# An Antibody Fv on a Bacterial Nucleoside Phosphorylase

The target was pyrimidine/purine nucleoside phosphorylase, a bacterial enzyme that cleaves nucleosides with the help of phosphate. The binder was an antibody Fv. HC and LC mark its heavy and light chains, each numbered sequentially from its first residue; residues without a chain label belong to the target.

Target sequence: MDFTNATIIKKANVYFDGKVSSRTVVLPSGERKTLGFMMPGEYVFGTDAPELMELLAGQAEVRLKEEDPPKTYREGDTFSVPGKSSYSIRAITCLDYCCSYL

Starting design, heavy then light chain: VH: QVQLVQSGAEVKKPGSSVKVSCKASGGDLSDFAIGWVRQAPGQGLEWVGSVDPFFDIRNYARKFQGRVTITADKSSNIAYMELTSLRFEDTAVYYCARILYYATRSRSRASSSHMRVWGQGTTVTVSS VL: QSALTQPPSASGSPGQSVTISCTGTYNAFLEGAPFSWYQQHAGKVPKLMIFENSIRRSGVPDRFSGSKSGNTASLTVSGLQAEDEADYYCSSSAYGNSHIVFGGGTKLTVL

Backbone model:
């Protein structure tokens, strides 16, 4: 579902020399989200606040703990990450995603 | 579950070349970068270079520029490091390792990398 | 010309704490880049212990801790055990994520 009446922060968030990038949007409620794009590859993201990741396009394998078997996610799927934690994500394809900060 | 298995030990003469292989299993080499690190006897770890198969980007430490070629064969899931014009000081254990990229949302434009998965190492001895 | 400087050795008795320093030089080291620490027992492959200055890899005992102040990273091993006797290397980035640099290594001896 598209966002309406959102504030869009012009300056991009850039990670890994541009392999991952996003834009921050703030909804009228004050809720903050990032709309992002990942090139194929494997990345580890640390969390401060808890995160809800929603895949908008593409496929990925995700581990919340290094020892876990990977779980495959695709368009329409979501996963949650606890705050002050981390996860690894392998973008099998280019990924289009929305990350919510809870 | 990614594992890296390297080719066996090599004994080479000065002026020759060596090509070390690094086969990935439990993961697709096309999806991650491979770095190469060497360690001469009694010495520390030294960065040699890397290949990122997706972008086809190869980066070599300045010391090795012109003598090293690092490649990835995505179809066989094998990465290679070739070092030419071998010298006695090239005697070392050569490791391959999977490069993992790390960032937090708060540190945009300041991400990092590290190596969690290492091959077993390949001893290259250069002697006359 | 190492971008990261470590003391060549450190020692402690069982149960004590030992801190190993790692200082980046301004010219060759990517300022602000996080540090990682690797442990290497004699004849073994290096093992990642700490990344992002202070985050322990899964399975690493909590007696290993890392910190950073300015361009100096520190690895502290508390409750020192005989098995901690190994070489320890810091690492960080130079000129981007794909160019990794290592310190010269610190041999930790458990007395």

In the starting model, the long CDR-H3 did most of the work. HC Tyr101, HC Tyr102 and HC Ala103 lay along target residues Phe16, Val44, Phe45 and Gly46, partly through backbone hydrogen bonds. HC Arg105 reached Glu51, Tyr87 and Tyr101. Around this core, HC Asp31 paired with Arg90, HC Asp52 with Lys19, HC Arg98 with Glu42, and both HC Arg116 and LC Arg57 with Glu66.

Every structure and every binding outcome described here was computed by a model; none was measured. Each variant was compared with the parent sequence, meaning the best design up to that point.

## 1. HC Ser106→Asp and HC Ser108→Tyr

Both replacements fell in CDR-H3. HC Ser106 only grazed the target's Asp48, while HC Ser108 sat against Asn13 and its side chain hydrogen-bonded to the backbone of Val14.

The variant was predicted to bind far worse, and the parent sequence was kept. The model gave no reliable placement, so there were no new contacts to read. One plausible factor is that Asp brought a negative charge near Asp48, though the much bulkier Tyr may equally have been to blame.

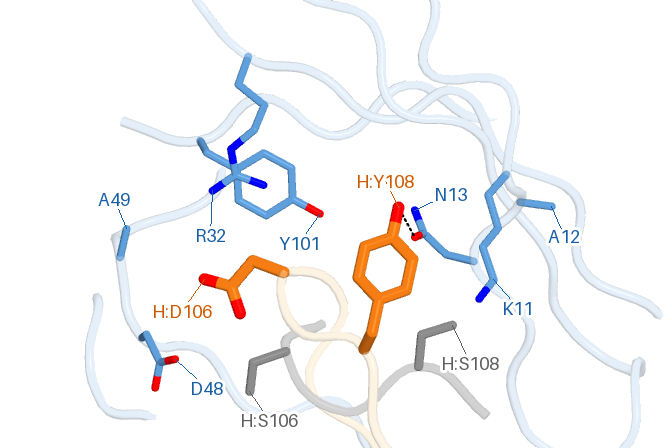
Close-up of HC Ser106→Asp and HC Ser108→Tyr near target residues Asn13 and Asp48, with the old side chains gray, the new ones orange and the target's residues blue. In every panel, a dashed line is a polar contact in that particular model; the text goes by what most predictions agree on, which may be fewer bonds.

## 2. HC Arg105→Val and HC Ser108→Leu

HC Arg105 formed a salt bridge with Glu51, hydrogen-bonded to Tyr87 and Tyr101, and packed against Phe45. HC Ser108 kept its hydrogen bond to the backbone of Val14.

Predicted affinity decreased sharply, and the parent sequence stood. Again no dependable pose emerged. Val is short and uncharged, so it probably could not replace Arg's reach or its charge pairing, but the change at HC 108 was not tested separately.

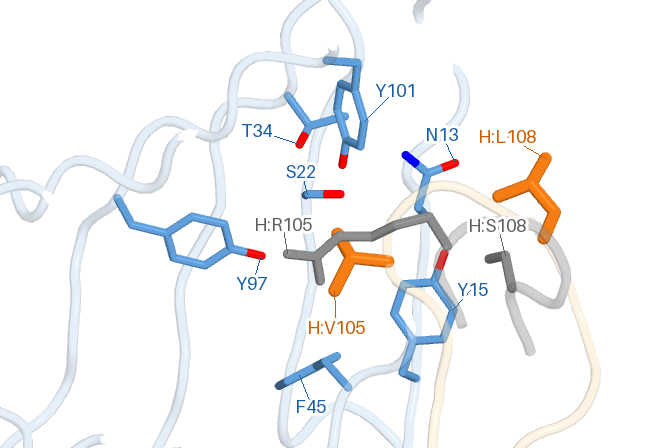
Close-up of HC Arg105→Val and HC Ser108→Leu near target residues Asn13, Tyr15, Phe45 and Tyr101.

## 3. HC Tyr101→Leu and HC Arg105→Met

HC Tyr101 packed on Phe16, hydrogen-bonded to Lys19 and made a backbone pairing with Val44. HC Arg105 still held the polar contacts described above.

This variant was predicted to bind better and became the parent sequence. HC Leu101 kept Phe16 and the Val44 pairing and added Tyr43. HC Met105 gave up the salt bridge to Glu51 but packed among Phe45, Met53, Tyr97 and Cys99. A long, nonpolar side chain probably suits those largely nonpolar and aromatic neighbors, although the two replacements share the credit.

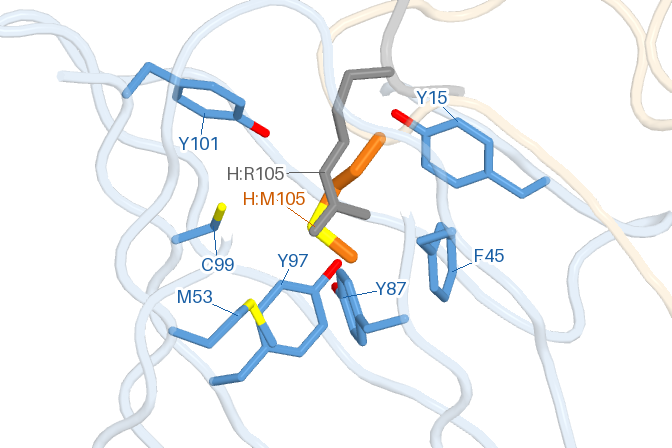
Close-up of HC Arg105→Met near target residues Phe45, Met53, Tyr97 and Cys99.

## 4. HC Leu101→Glu and HC Met105→Arg

The parent's HC Leu101 lay on Phe16 and Tyr43, and HC Met105 filled the space beside Phe45 and Tyr97. The second replacement restored the original Arg.

The variant was predicted to bind worse and was set aside. HC Arg105 recovered its salt bridge with Glu51 and its hydrogen bond to Tyr87, yet HC Glu101 lost Tyr43 and the Val44 pairing. It also came close to Asp17, where like charges probably repelled each other.

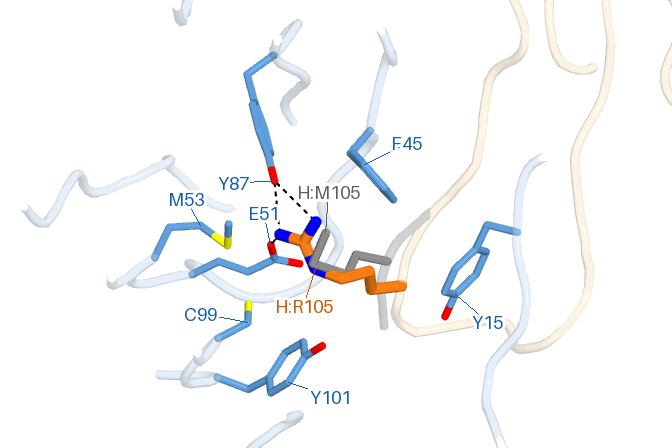
Close-up of HC Met105→Arg near target residues Phe45, Glu51, Tyr87 and Tyr101.

## 5. HC Asp52→Glu and HC Ser106→Asn

HC Asp52, in CDR-H2, formed a salt bridge with Lys19. HC Ser106 now hydrogen-bonded to Asp48 and rested on Tyr101.

Predicted affinity decreased, so the parent sequence was retained. HC Glu52 preserved the salt bridge, whereas HC Asn106 exchanged Asp48 for Arg32. The larger Asn may have disturbed a spot that suited the small Ser, but the pairing leaves this uncertain.

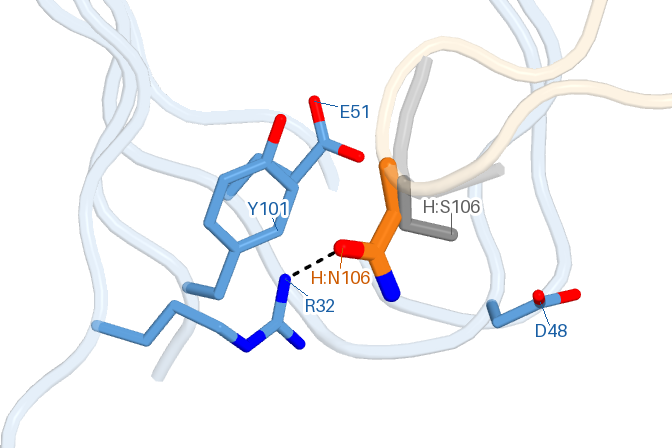
Close-up of HC Ser106→Asn near target residues Arg32, Asp48 and Tyr101.

## 6. HC Met105→Pro

This single replacement tested HC Met105, which packed on Phe45, Met53, Tyr97 and Cys99 while its backbone hydrogen-bonded to Tyr15 and Tyr101.

The variant was predicted to bind worse and was not carried forward. HC Pro105 touched only Tyr101, and the neighboring HC Ser106 lost its hydrogen bond to Asp48. Pro is shorter than Met and has no backbone NH, which probably explains much of the lost contact.

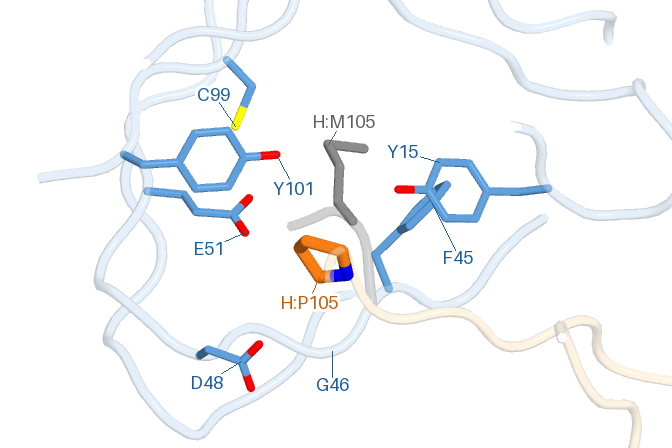
Close-up of HC Met105→Pro near target residues Tyr15, Phe45, Asp48 and Tyr101.

## 7. HC Arg107→Leu and LC Ser58→Asp

HC Arg107 made a salt bridge with Asp48 and a backbone hydrogen bond to Tyr15. LC Ser58, in CDR-L2, hydrogen-bonded to Glu67.

The variant was predicted to bind worse, leaving the parent sequence in place. HC Leu107 did little more than brush Tyr15, and LC Asp58 settled beside Glu66. Both replacements probably spoiled the charge balance, one by removing a positive group near an acid and the other by adding a negative one.

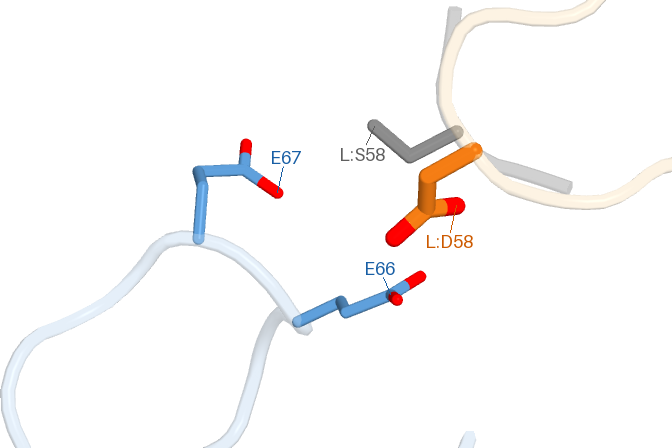
Close-up of LC Ser58→Asp near target residues Glu66 and Glu67.

## 8. LC Arg57→Pro and LC Asn97→Ser

LC Arg57 formed a salt bridge with Glu66. LC Asn97, in CDR-L3, had no lasting contact with the target.

Predicted affinity was essentially unchanged, and the parent sequence was kept. LC Pro57 made no steady contact, and LC Ser97 came only lightly against Phe16 and Asp17. The salt bridge may have contributed little, though a small gain at LC 97 could have masked its loss.

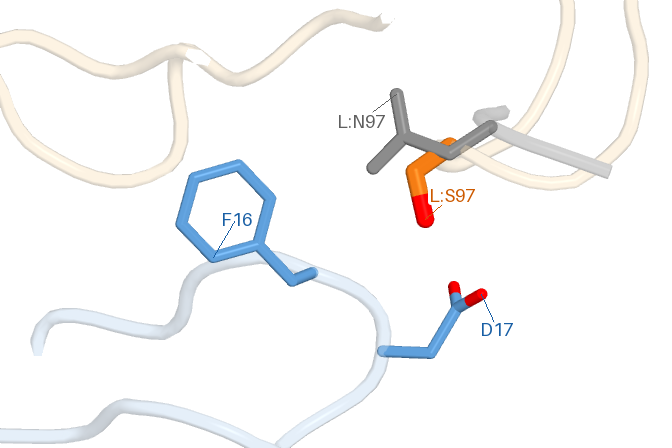
Close-up of LC Asn97→Ser near target residues Phe16 and Asp17.

## 9. HC Leu101→Ile and HC Arg116→Gln

HC Leu101 packed on Phe16 and Tyr43. HC Arg116, near the end of CDR-H3, formed a salt bridge with Glu66.

Predicted affinity dropped steeply, and the variant was discarded. The model found no trustworthy placement. Gln cannot supply Arg's positive charge, but that alone hardly accounts for so large a drop, and the contacts do not explain it.

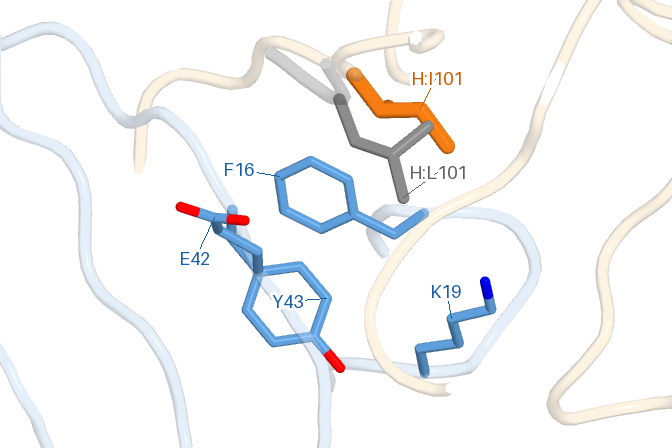
Close-up of HC Leu101→Ile near target residues Phe16, Lys19 and Tyr43.

## 10. LC Asn97→Val

Here LC Asn97, still without a steady contact, was replaced alone.

The variant was predicted to bind better and became the new parent sequence. LC Val97 packed on Phe16, and its backbone hydrogen-bonded to Asp17. A nonpolar side chain probably sits more comfortably than a polar one against the aromatic Phe16.

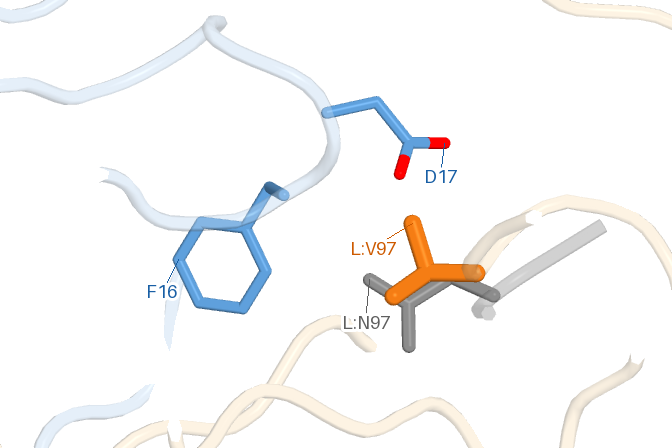
Close-up of LC Asn97→Val near target residues Phe16 and Asp17.

## 11. HC Ala103→Asn and HC Arg109→Ile

HC Ala103 nestled against Tyr15, Phe16 and Phe45, with backbone pairings to Val44 and Gly46. HC Arg109 touched Val14 and Tyr15 only lightly.

The variant was predicted to bind far worse, and the parent sequence remained. No pose could be relied on. The larger, polar Asn was probably a poor match for the aromatic surroundings of HC Ala103, but the effect of HC Ile109 cannot be separated.

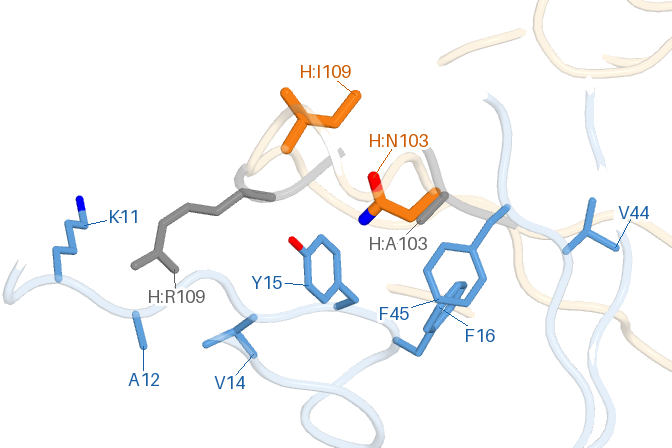
Close-up of HC Ala103→Asn and HC Arg109→Ile near target residues Val14, Tyr15, Phe16 and Phe45.

## 12. HC Thr104→Asn and LC Gly96→Ser

HC Thr104 made slight contact with Tyr15, Gly46 and Asp48. LC Gly96 scarcely met Asp17.

Predicted affinity increased, and this variant became the parent sequence. HC Asn104 hydrogen-bonded to Asp48 and packed on Gly46 and Thr47, while LC Ser96 hydrogen-bonded to Asp17. Both new side chains probably helped by offering polar groups to acidic residues, though their shares are unknown.

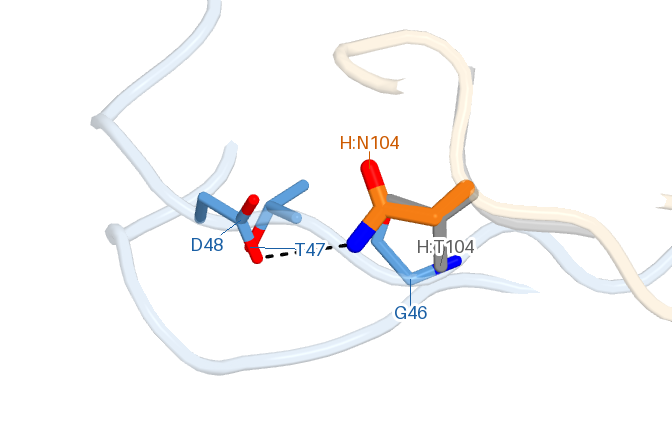
Close-up of HC Thr104→Asn near target residues Gly46, Thr47 and Asp48.

## 13. HC Ala33→Pro

HC Ala33, in CDR-H1, had no steady contact with the target.

Predicted affinity stayed about the same, so the replacement was not adopted. HC Pro33 merely skimmed Lys19, in keeping with a position at the margin of the interface.

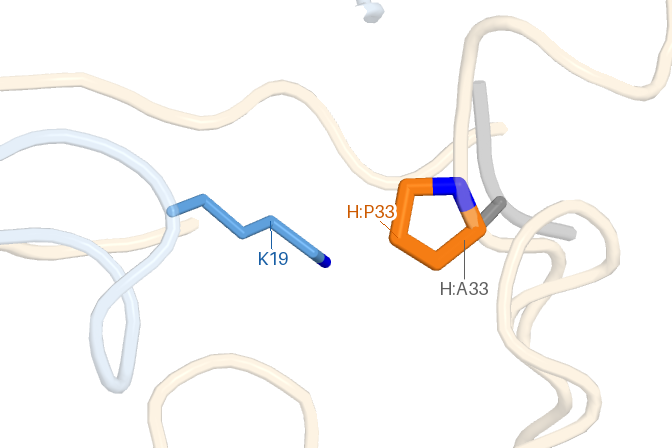
Close-up of HC Ala33→Pro near target residue Lys19.

## 14. HC Phe55→Leu and LC Phe35→Val

HC Phe55, in CDR-H2, packed on Lys19 and Met39. LC Phe35, in CDR-L1, made no steady contact.

The variant was predicted to bind about as well as the parent sequence, which was retained. HC Leu55 kept only a faint touch on Lys19, and LC Val35 remained out of contact. The aromatic ring at HC 55 was probably not essential.

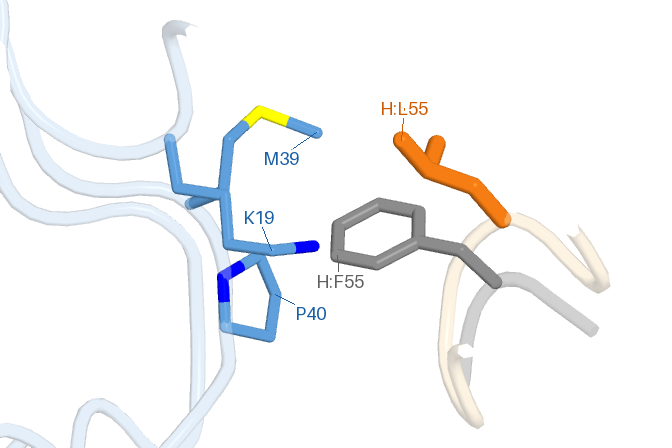
Close-up of HC Phe55→Leu near target residues Lys19, Met39 and Pro40.

## 15. HC Leu100→Gly and HC Leu101→Tyr

HC Leu100 packed on Val44, and HC Leu101 on Phe16 and Tyr43. The second replacement restored the starting residue.

Predicted affinity fell severely, and the parent sequence was kept. HC Tyr101 held its neighbors and added Lys19, but HC Gly100 lost Val44. Removing a nonpolar side chain there probably hurt, though the pair was not split.

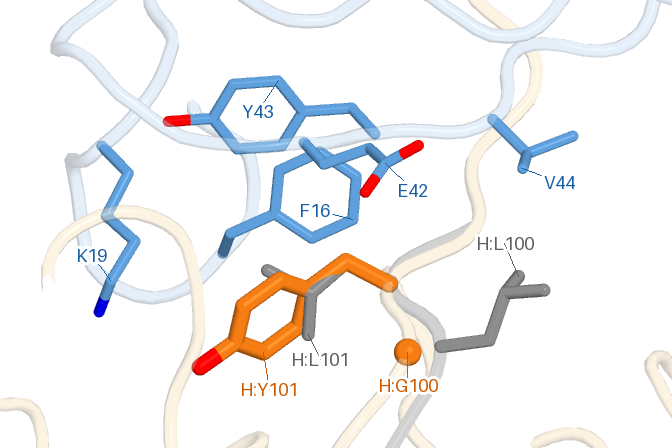
Close-up of HC Leu100→Gly and HC Leu101→Tyr near target residues Phe16, Lys19, Tyr43 and Val44.

## 16. HC Leu100→Phe and HC Arg116→Asn

HC Leu100 again lay on Val44, while HC Arg116 now had only a light contact with Glu66.

The variant was predicted to bind worse and was not adopted. HC Phe100 still packed on Val44, but HC Asn116 lost touch with the target. Losing a positive charge near Glu66 may have mattered; the bulk of Phe is another possibility.

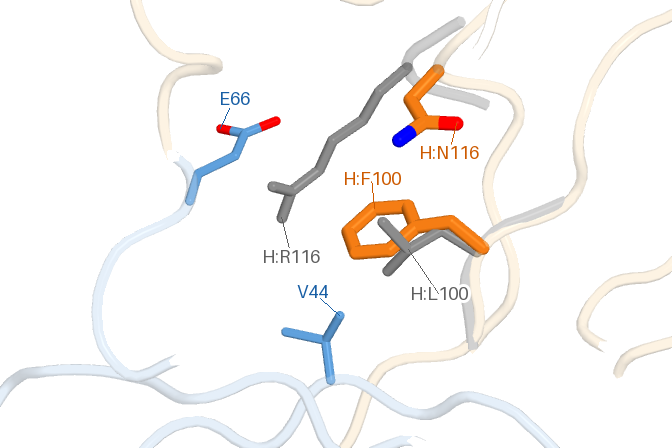
Close-up of HC Leu100→Phe and HC Arg116→Asn near target residues Val44 and Glu66.

## The final sequence

The best design was the variant from section 12, predicted to bind far better than the starting design. It carried HC Tyr101→Leu, HC Thr104→Asn, HC Arg105→Met, LC Gly96→Ser and LC Asn97→Val.

Final design, heavy then light chain: VH: QVQLVQSGAEVKKPGSSVKVSCKASGGDLSDFAIGWVRQAPGQGLEWVGSVDPFFDIRNYARKFQGRVTITADKSSNIAYMELTSLRFEDTAVYYCARILLYANMSRSRASSSHMRVWGQGTTVTVSS VL: QSALTQPPSASGSPGQSVTISCTGTYNAFLEGAPFSWYQQHAGKVPKLMIFENSIRRSGVPDRFSGSKSGNTASLTVSGLQAEDEADYYCSSSAYSVSHIVFGGGTKLTVL

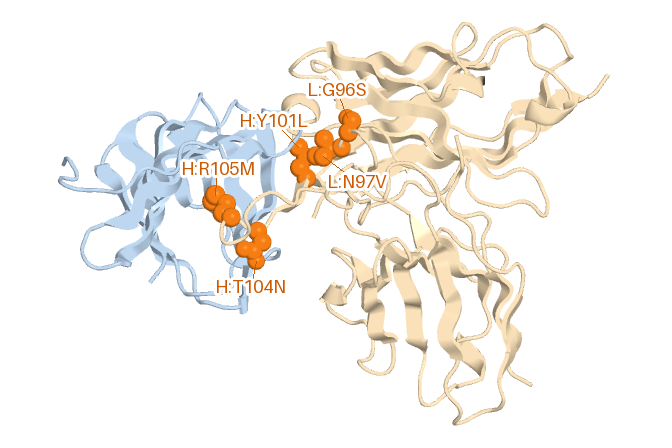
The whole final complex, with the target pale blue, the binder pale orange and the side chains that differ from the start shown as orange spheres.

## What this target wants from a binder

The predictions favored a CDR-H3 that lies along target residues Phe16 and Tyr43 to Asp48. At HC 105, a long, nonpolar Met was favored beside Phe45, Tyr97 and Tyr101; Pro alone was worse, and Val and a return to Arg also failed, each alongside another change. Leu was favored at HC 100 and HC 101, and small Ala at HC 103, but every test there was paired. At LC 97, Val's advantage over Asn was isolated: a nonpolar residue suited Phe16.

Around that core, the target's charges call for complements. Asp48 appeared to favor HC Asn104, HC Ser106 and HC Arg107, and Asp17 favored LC Ser96, though none was tested alone. The salt bridges of HC Asp31 with Arg90 and HC Arg98 with Glu42 persisted untested, and so offer no proof of their worth. HC Asp52 kept its bridge to Lys19, and its one replacement, Glu, was tried only in a pair.

The predictions advise against adding acids near Asp17, Asp48 or Glu66, and against enlarging HC Ser108, with the caution that these changes never came alone. HC 33 tolerated change, and HC 55 and LC 57 seemed to as well, making them less promising places to seek large predicted gains.